Engineer: Which surface of the target does the binder cover? The target is a DUF2938 domain-containing protein: MDQLKKTLLSAFMGTNFMTAYSALHSYFAGENFREPDHLQTMVKRLVPALDKKWLTIAGWGAHYAMGVVFAGIYVELWEAGKIKANLKTALVIGGISGIAGALIWKGTFKAHPLPPWINYNKYYLQRIPAHVVFAIFATLNYQLIRDSKRKKAALLKTIV

The starting design is an 82-residue minibinder: MISYKELAKLAKEVGFNDEEQAKRIFRYLLFIQPSLGLSISRSSVLALLTELAKHKGNDDEYDKAFDVFLDKIADDDDDDDD

A model of the two together, with the target as the first chain:
Amino acid sequence: MDQLKKTLLSAFMGTNFMTAYSALHSYFAGENFREPDHLQTMVKRLVPALDKKWLTIAGWGAHYAMGVVFAGIYVELWEAGKIKANLKTALVIGGISGIAGALIWKGTFKAHPLPPWINYNKYYLQRIPAHVVFAIFATLNYQLIRDSKRKKAALLKTIV
Amino acid sequence: MISYKELAKLAKEVGFNDEEQAKRIFRYLLFIQPSLGLSISRSSVLALLTELAKHKGNDDEYDKAFDVFLDKIADDDDDDDD
């Protein structure tokens, strides 16, 4: 229950900022790094008759679902005490997650019958800074929840 | 469904020269044709390849053109009653 809430909120924050970063990067680079666009294209090509509303929901839903997967791994590692929730570790786990994300996208494109026709090498390299952004903001959100919980616990002790 | 040799001929005729992408398109049409419930005609493939050939070097416009083709095929429009 508490760990699930931490995961969902960290995923929401991480995914939102990652999405904003990828959109901004796309604008300046003249490449399409927007994850929801590619997810929607892949869904469209598997289910061509799918209504546009459901296509949008499927693409964005898949995007946030992957955010939940990565944030869930982060929260598990933080709660188990295996890593610290700070900026230094956020850069490290973000970089590792970016490599993992690039491999997941590459595998997905390879398995898909007709993936979007983009510059794949640039997309895979861009996954690293995008996931670093994700990890930084997922970490920040986790820290905010943890600090709030510690303040409440300290207050309860003073009431006794 | 047309053969790959026929698709490759059409691609060459309209100036769609990316052989790897032509193979991907053929495999995709084989994959999707059963779920559409209709055979994909030679004229439909010709129209698709003609449009795609216009968008060389523009991945967004290429993907948009492909998705327009899919909308047209997926449209089970029987507006004209027989």

Analyst: It covers two stretches of the target: helical Lys44, Arg45 and Leu46 with nearby Pro48 and Ala49, and a loop from His112 to Asn119 that carries prolines, Leu114 and Trp117. The binder meets them mainly with helices 2 and 4. All structures and binding effects here come from prediction, not experiment. Each mutant is compared with the template, the best design so far.

Engineer: What happens with I25D and Y62F together?

Analyst: The pair is expected to hurt badly. Binder position 25 only grazes the target's Leu114 either way. Phe62 keeps the tyrosine's contact with target Trp117 and adds Arg45 and Leu114, but the binder shifts, and its Gln21 and Leu36 lose their contacts. Neither substitution can be blamed alone.

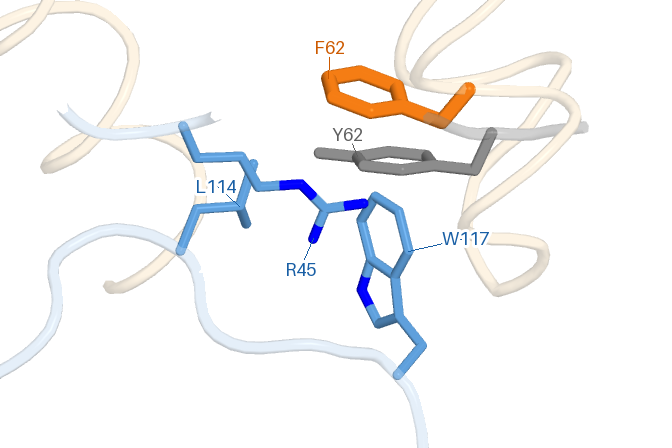
Y62F near target Arg45, Leu114 and Trp117, with the old binder laid onto the new pose (old side chain gray, new orange, target blue). The close-ups each come from a single predicted structure, whose polar contacts are dashed; a bond that most other predictions lack is treated as absent in the text.

Engineer: And D67E?

Analyst: The calculation favors it, and it becomes the template. The binder's Asp67 forms a salt bridge with target Arg45, whereas the longer Glu67 has no lasting partner. Elsewhere, binder Gln21 gains a hydrogen bond to target Trp117, Phe66 meets that same ring, and Leu38 replaces Ile32 against target Pro48. These indirect changes may outweigh the lost bridge.

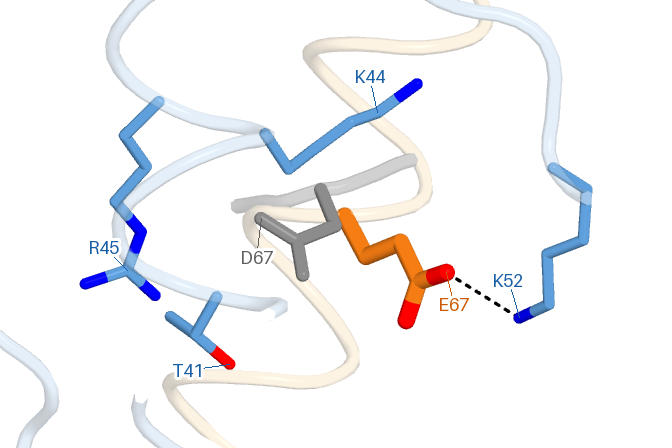
D67E with target Thr41, Lys44, Arg45 and Lys52.

Engineer: What about Y28E?

Analyst: It is predicted to diminish binding sharply. The binder's Tyr28 hydrogen-bonds to the backbone of target Arg45 and lies against Arg45, Pro113 and Leu114. With glutamate, the binder cannot be placed reliably. A carboxylate cannot donate a hydrogen bond and probably suits these nonpolar neighbors poorly.

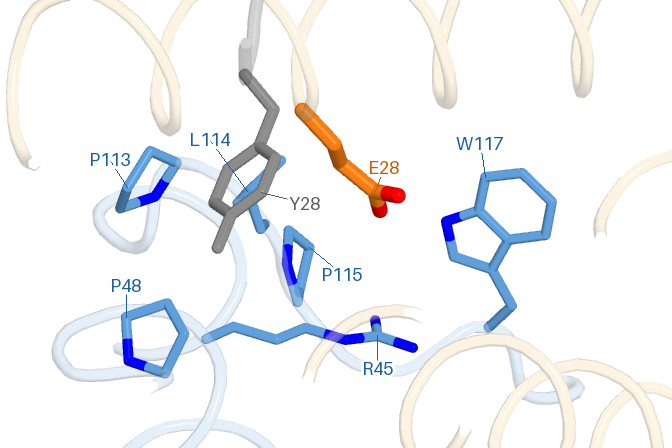
Y28E with target Arg45, Pro48, Pro113, Leu114, Pro115 and Trp117.

Engineer: How do R24H and Y62F fare together?

Analyst: They are strongly disfavored by the calculation. Where binder Arg24 only brushes the target loop, His24 rests on its Pro115 and Tyr120. Phe62 trades target Trp117 for Arg45 and Leu114, the pose moves, and the binder loses Gln21's hydrogen bond and its hold on target Pro48 through Leu36 and Leu38. Both shifted mutants share Y62F, which casts suspicion on it without isolating it.

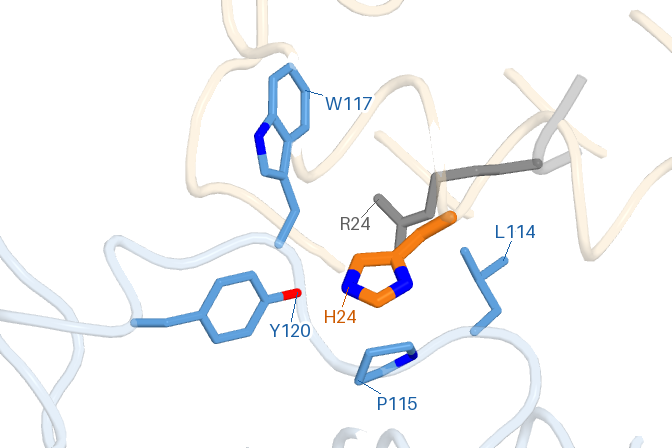
R24H with target Leu114, Pro115, Trp117 and Tyr120.

Engineer: What does N58I do?

Analyst: It is expected to hurt considerably. The binder's Asn58 hardly reaches target Trp117 and Ile118, while isoleucine sits against both, though binder Leu38 leaves target Pro48. The contacts don't explain so large a drop. Position 58 is in a loop, whose shape may depend on asparagine's backbone preferences.

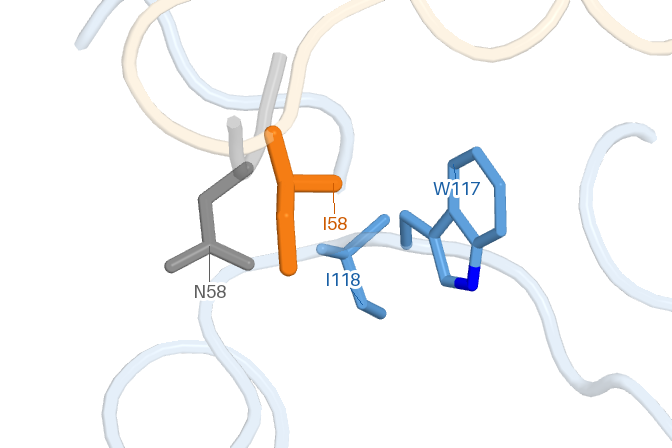
N58I with target Trp117 and Ile118.

Engineer: And D59Y with D63N?

Analyst: This pair is predicted to boost binding and joins D67E in the template. Binder Asp59 only skims target Trp117, but Tyr59 lays its ring against Trp117 and Ile118. Asn63 replaces the aspartate's salt bridge to target Arg45 with a hydrogen bond, keeping the contacts with Pro116 and Trp117, including the bond to the tryptophan's backbone. Better nonpolar coverage is a plausible reason, but the credit belongs to the pair.

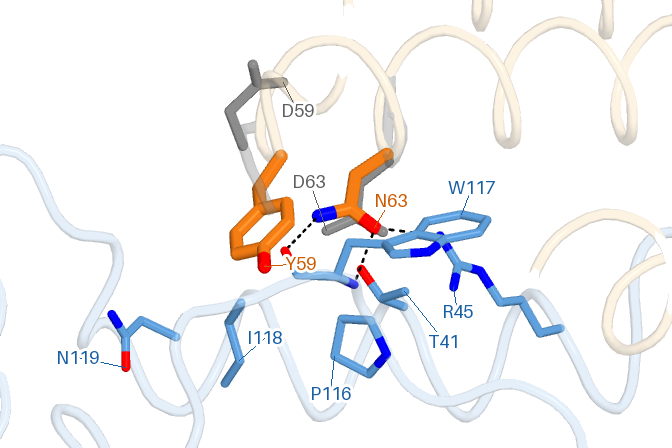
D59Y and D63N with target Thr41, Arg45, Pro116, Trp117, Ile118 and Asn119.

Engineer: What comes of Y28N?

Analyst: It is expected to help, and is carried forward. Binder Asn28 keeps the tyrosine's hydrogen bond to the target's Arg45 backbone and its contacts with Arg45, Pro113 and Leu114. Binder Arg27 now reaches target Pro113, and Ile32 reaches Leu46 and Pro48, although Arg24, Leu38 and Asn63 each give up some packing. The smaller donor may let helix 2 settle more snugly.

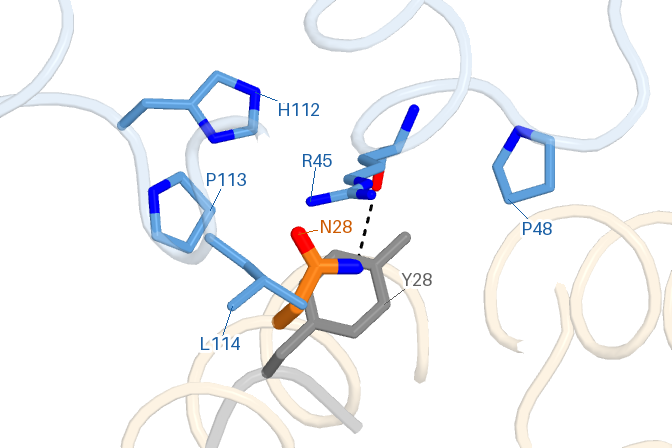
Y28N with target Arg45, Pro48, His112, Pro113 and Leu114.

Engineer: How about L36R with Y59I?

Analyst: Predicted binding falls steeply, and no dependable arrangement emerges. In the template, binder Leu36 covers target Pro48, and Tyr59 covers Trp117 and Ile118. The mutant puts a charge at one nonpolar contact and removes a broad ring from the other, so either could be responsible.

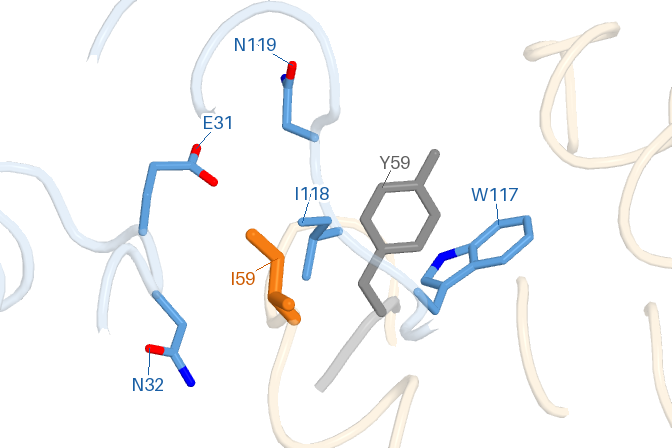
Y59I with target Glu31, Asn32, Trp117, Ile118 and Asn119.

Engineer: And F31L with L70D?

Analyst: The calculation disfavors them heavily. Binder Phe31 rests on target Leu46 and Pro113, and Leu70 on Lys44, Arg45 and Pro48, but the mutant's placement is uncertain. Aspartate near two basic residues might seem attractive, yet leucine probably uses their nonpolar stems. The smaller side chain at 31 may also contribute.

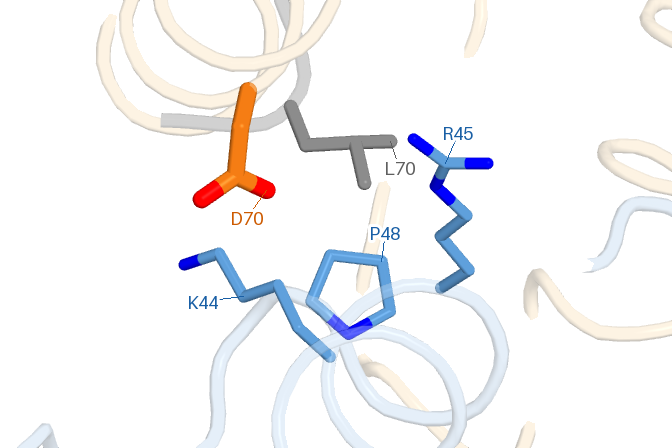
L70D with target Lys44, Arg45 and Pro48, with the mutant laid onto the earlier design's pose.

Engineer: What is the effect of N63Q?

Analyst: It is predicted to diminish binding greatly. Binder Gln63 still bonds to the target's Trp117 backbone and picks up Pro116, but loses asparagine's hydrogen bond to Arg45. Binder Ile32 also leaves target Leu46. The extra methylene seems to spoil a geometry that links both target stretches.

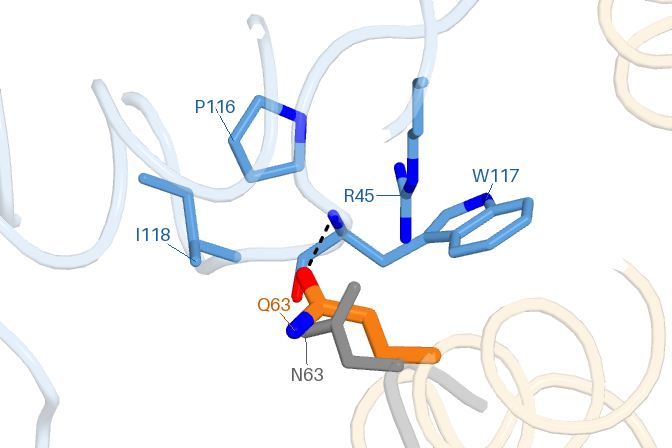
N63Q with target Arg45, Pro116, Trp117 and Ile118.

Engineer: What about I25M and F66V?

Analyst: Together they are expected to hurt severely. Binder Ile25 touches target Trp117, and Phe66 spans Arg45, Leu114 and Trp117, whereas the mutant yields no trustworthy complex. Valine is probably too short to fill the ring's space, though methionine's part can't be separated.

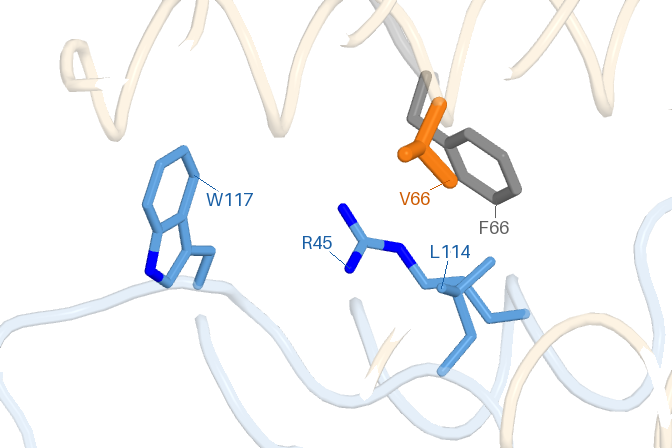
F66V with target Arg45, Leu114 and Trp117.

Engineer: And Q21H?

Analyst: That one is strongly disfavored by the calculation. Binder His21 stays against target Trp117 but lacks glutamine's hydrogen bond to it, and binder Ile25 loses the same ring. New bonds from binder Arg24 to the backbone of target His112 and Pro113 apparently don't make up for the looser hold on tryptophan.

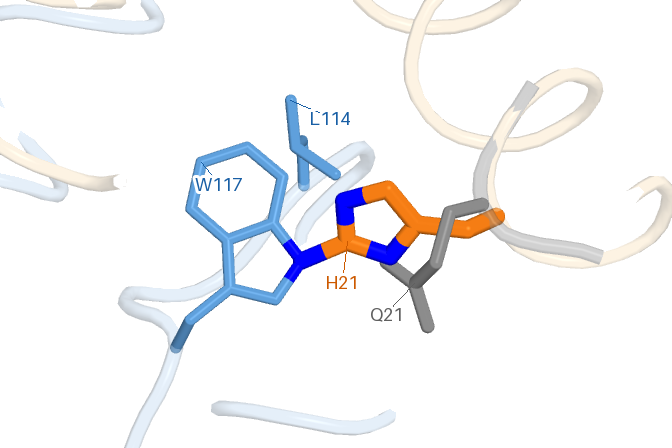
Q21H with target Leu114 and Trp117.

Engineer: How does I32F do?

Analyst: A large loss of binding is predicted. Binder Ile32 touches both target Leu46 and Pro48, but phenylalanine keeps only Leu46. Although binder Leu38 moves onto Pro48, Asn28 no longer lies against target Arg45. The ring may be too bulky for helix 2 to sit closely.

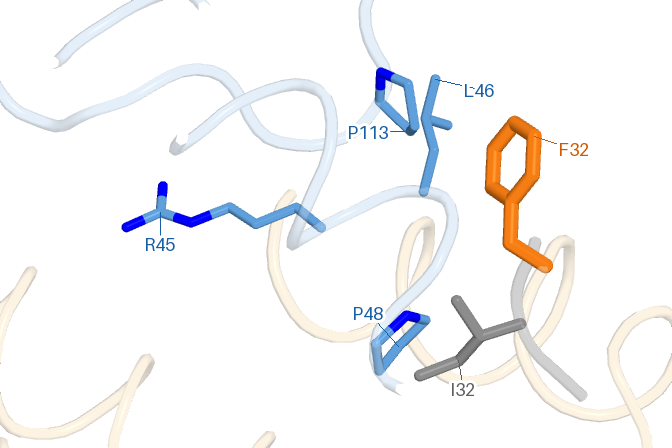
I32F with target Arg45, Leu46, Pro48 and Pro113.

Engineer: What happens with N28S?

Analyst: It is expected to hurt a great deal. Of binder Asn28's target partners, serine keeps only Leu114, losing Pro113 and Arg45 along with the backbone hydrogen bond. Binder Ile32 also slips off target Leu46. Tyrosine and asparagine both make that bond, so the site seems to need a donor with more reach than serine.

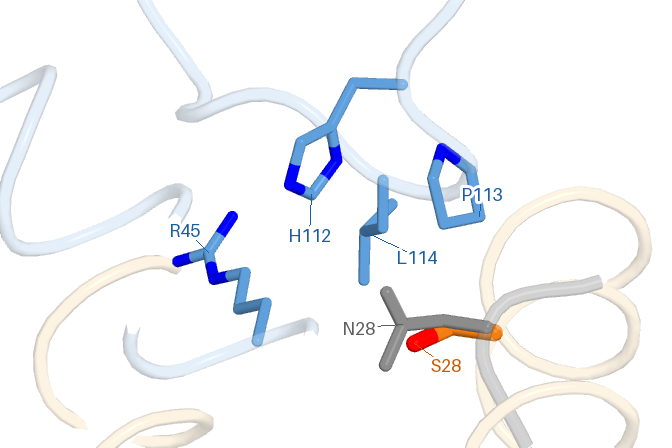
N28S with target Arg45, His112, Pro113 and Leu114.

Engineer: And Y59D with N63D?

Analyst: Restoring these aspartates is predicted to diminish binding substantially. Both form salt bridges with target Arg45, but the pose shifts. Binder Asp59 takes over Asn63's bond to the target's Trp117 backbone, the tyrosine's contact with Ile118 disappears, and binder Phe66 leaves Arg45, Leu114 and Trp117 for Pro48. The added charge attraction seems to pull helix 4 out of register.

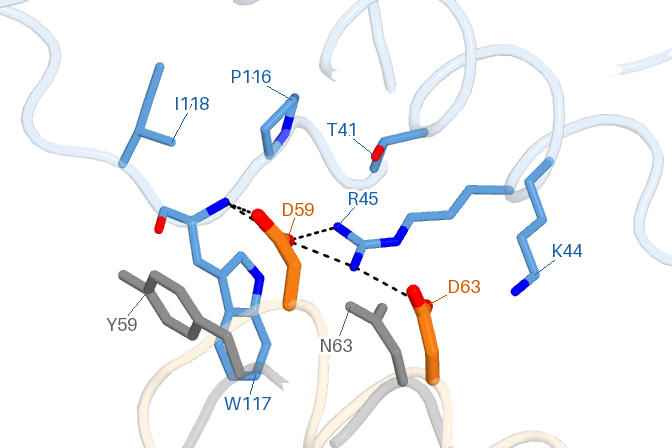
Y59D and N63D with target Thr41, Lys44, Arg45, Pro116, Trp117 and Ile118, with the old binder laid onto the new pose.

Engineer: Which design comes out best overall?

Analyst: The one carrying Y28N, D59Y, D63N and D67E. Its predicted binding is far better than the starting design's, and its interface is modelled with confidence: MISYKELAKLAKEVGFNDEEQAKRIFRNLLFIQPSLGLSISRSSVLALLTELAKHKGNYDEYNKAFEVFLDKIADDDDDDDD

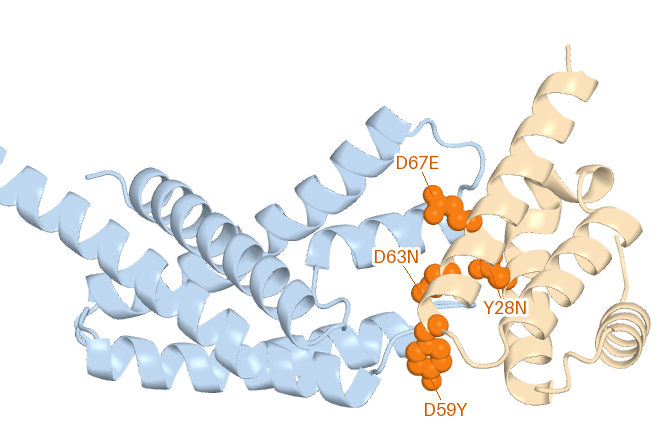
The final complex, with the target pale blue, the binder pale orange and side chains that differ from the start as orange spheres.

Engineer: So what does this target want from a binder?

Analyst: The predictions favor nonpolar coverage held in place by well-fitted, neutral hydrogen bonds. On the binder, Asn28 bonds to the target's Arg45 backbone, Asn63 links Arg45 to the Trp117 backbone, and Gln21 bonds to Trp117. Binder Ile25, Tyr59, Tyr62 and Phe66 surround that tryptophan, while Phe31, Ile32, Leu36 and Leu70 cover the patch formed by target Leu46, Pro48 and Pro113. Of these nonpolar positions, only 32 is varied alone, so the other preferences are less certain. The final design also keeps binder Arg27 bonded to the target loop's backbone and Asp71 paired with target Lys44.

The calculations argue against serine or glutamate at binder position 28, glutamine at 63, histidine at 21, phenylalanine at 32 and isoleucine at 58. They also discourage charges at nonpolar contacts and crowding target Arg45 with aspartates, since the best design has no salt bridge to that arginine.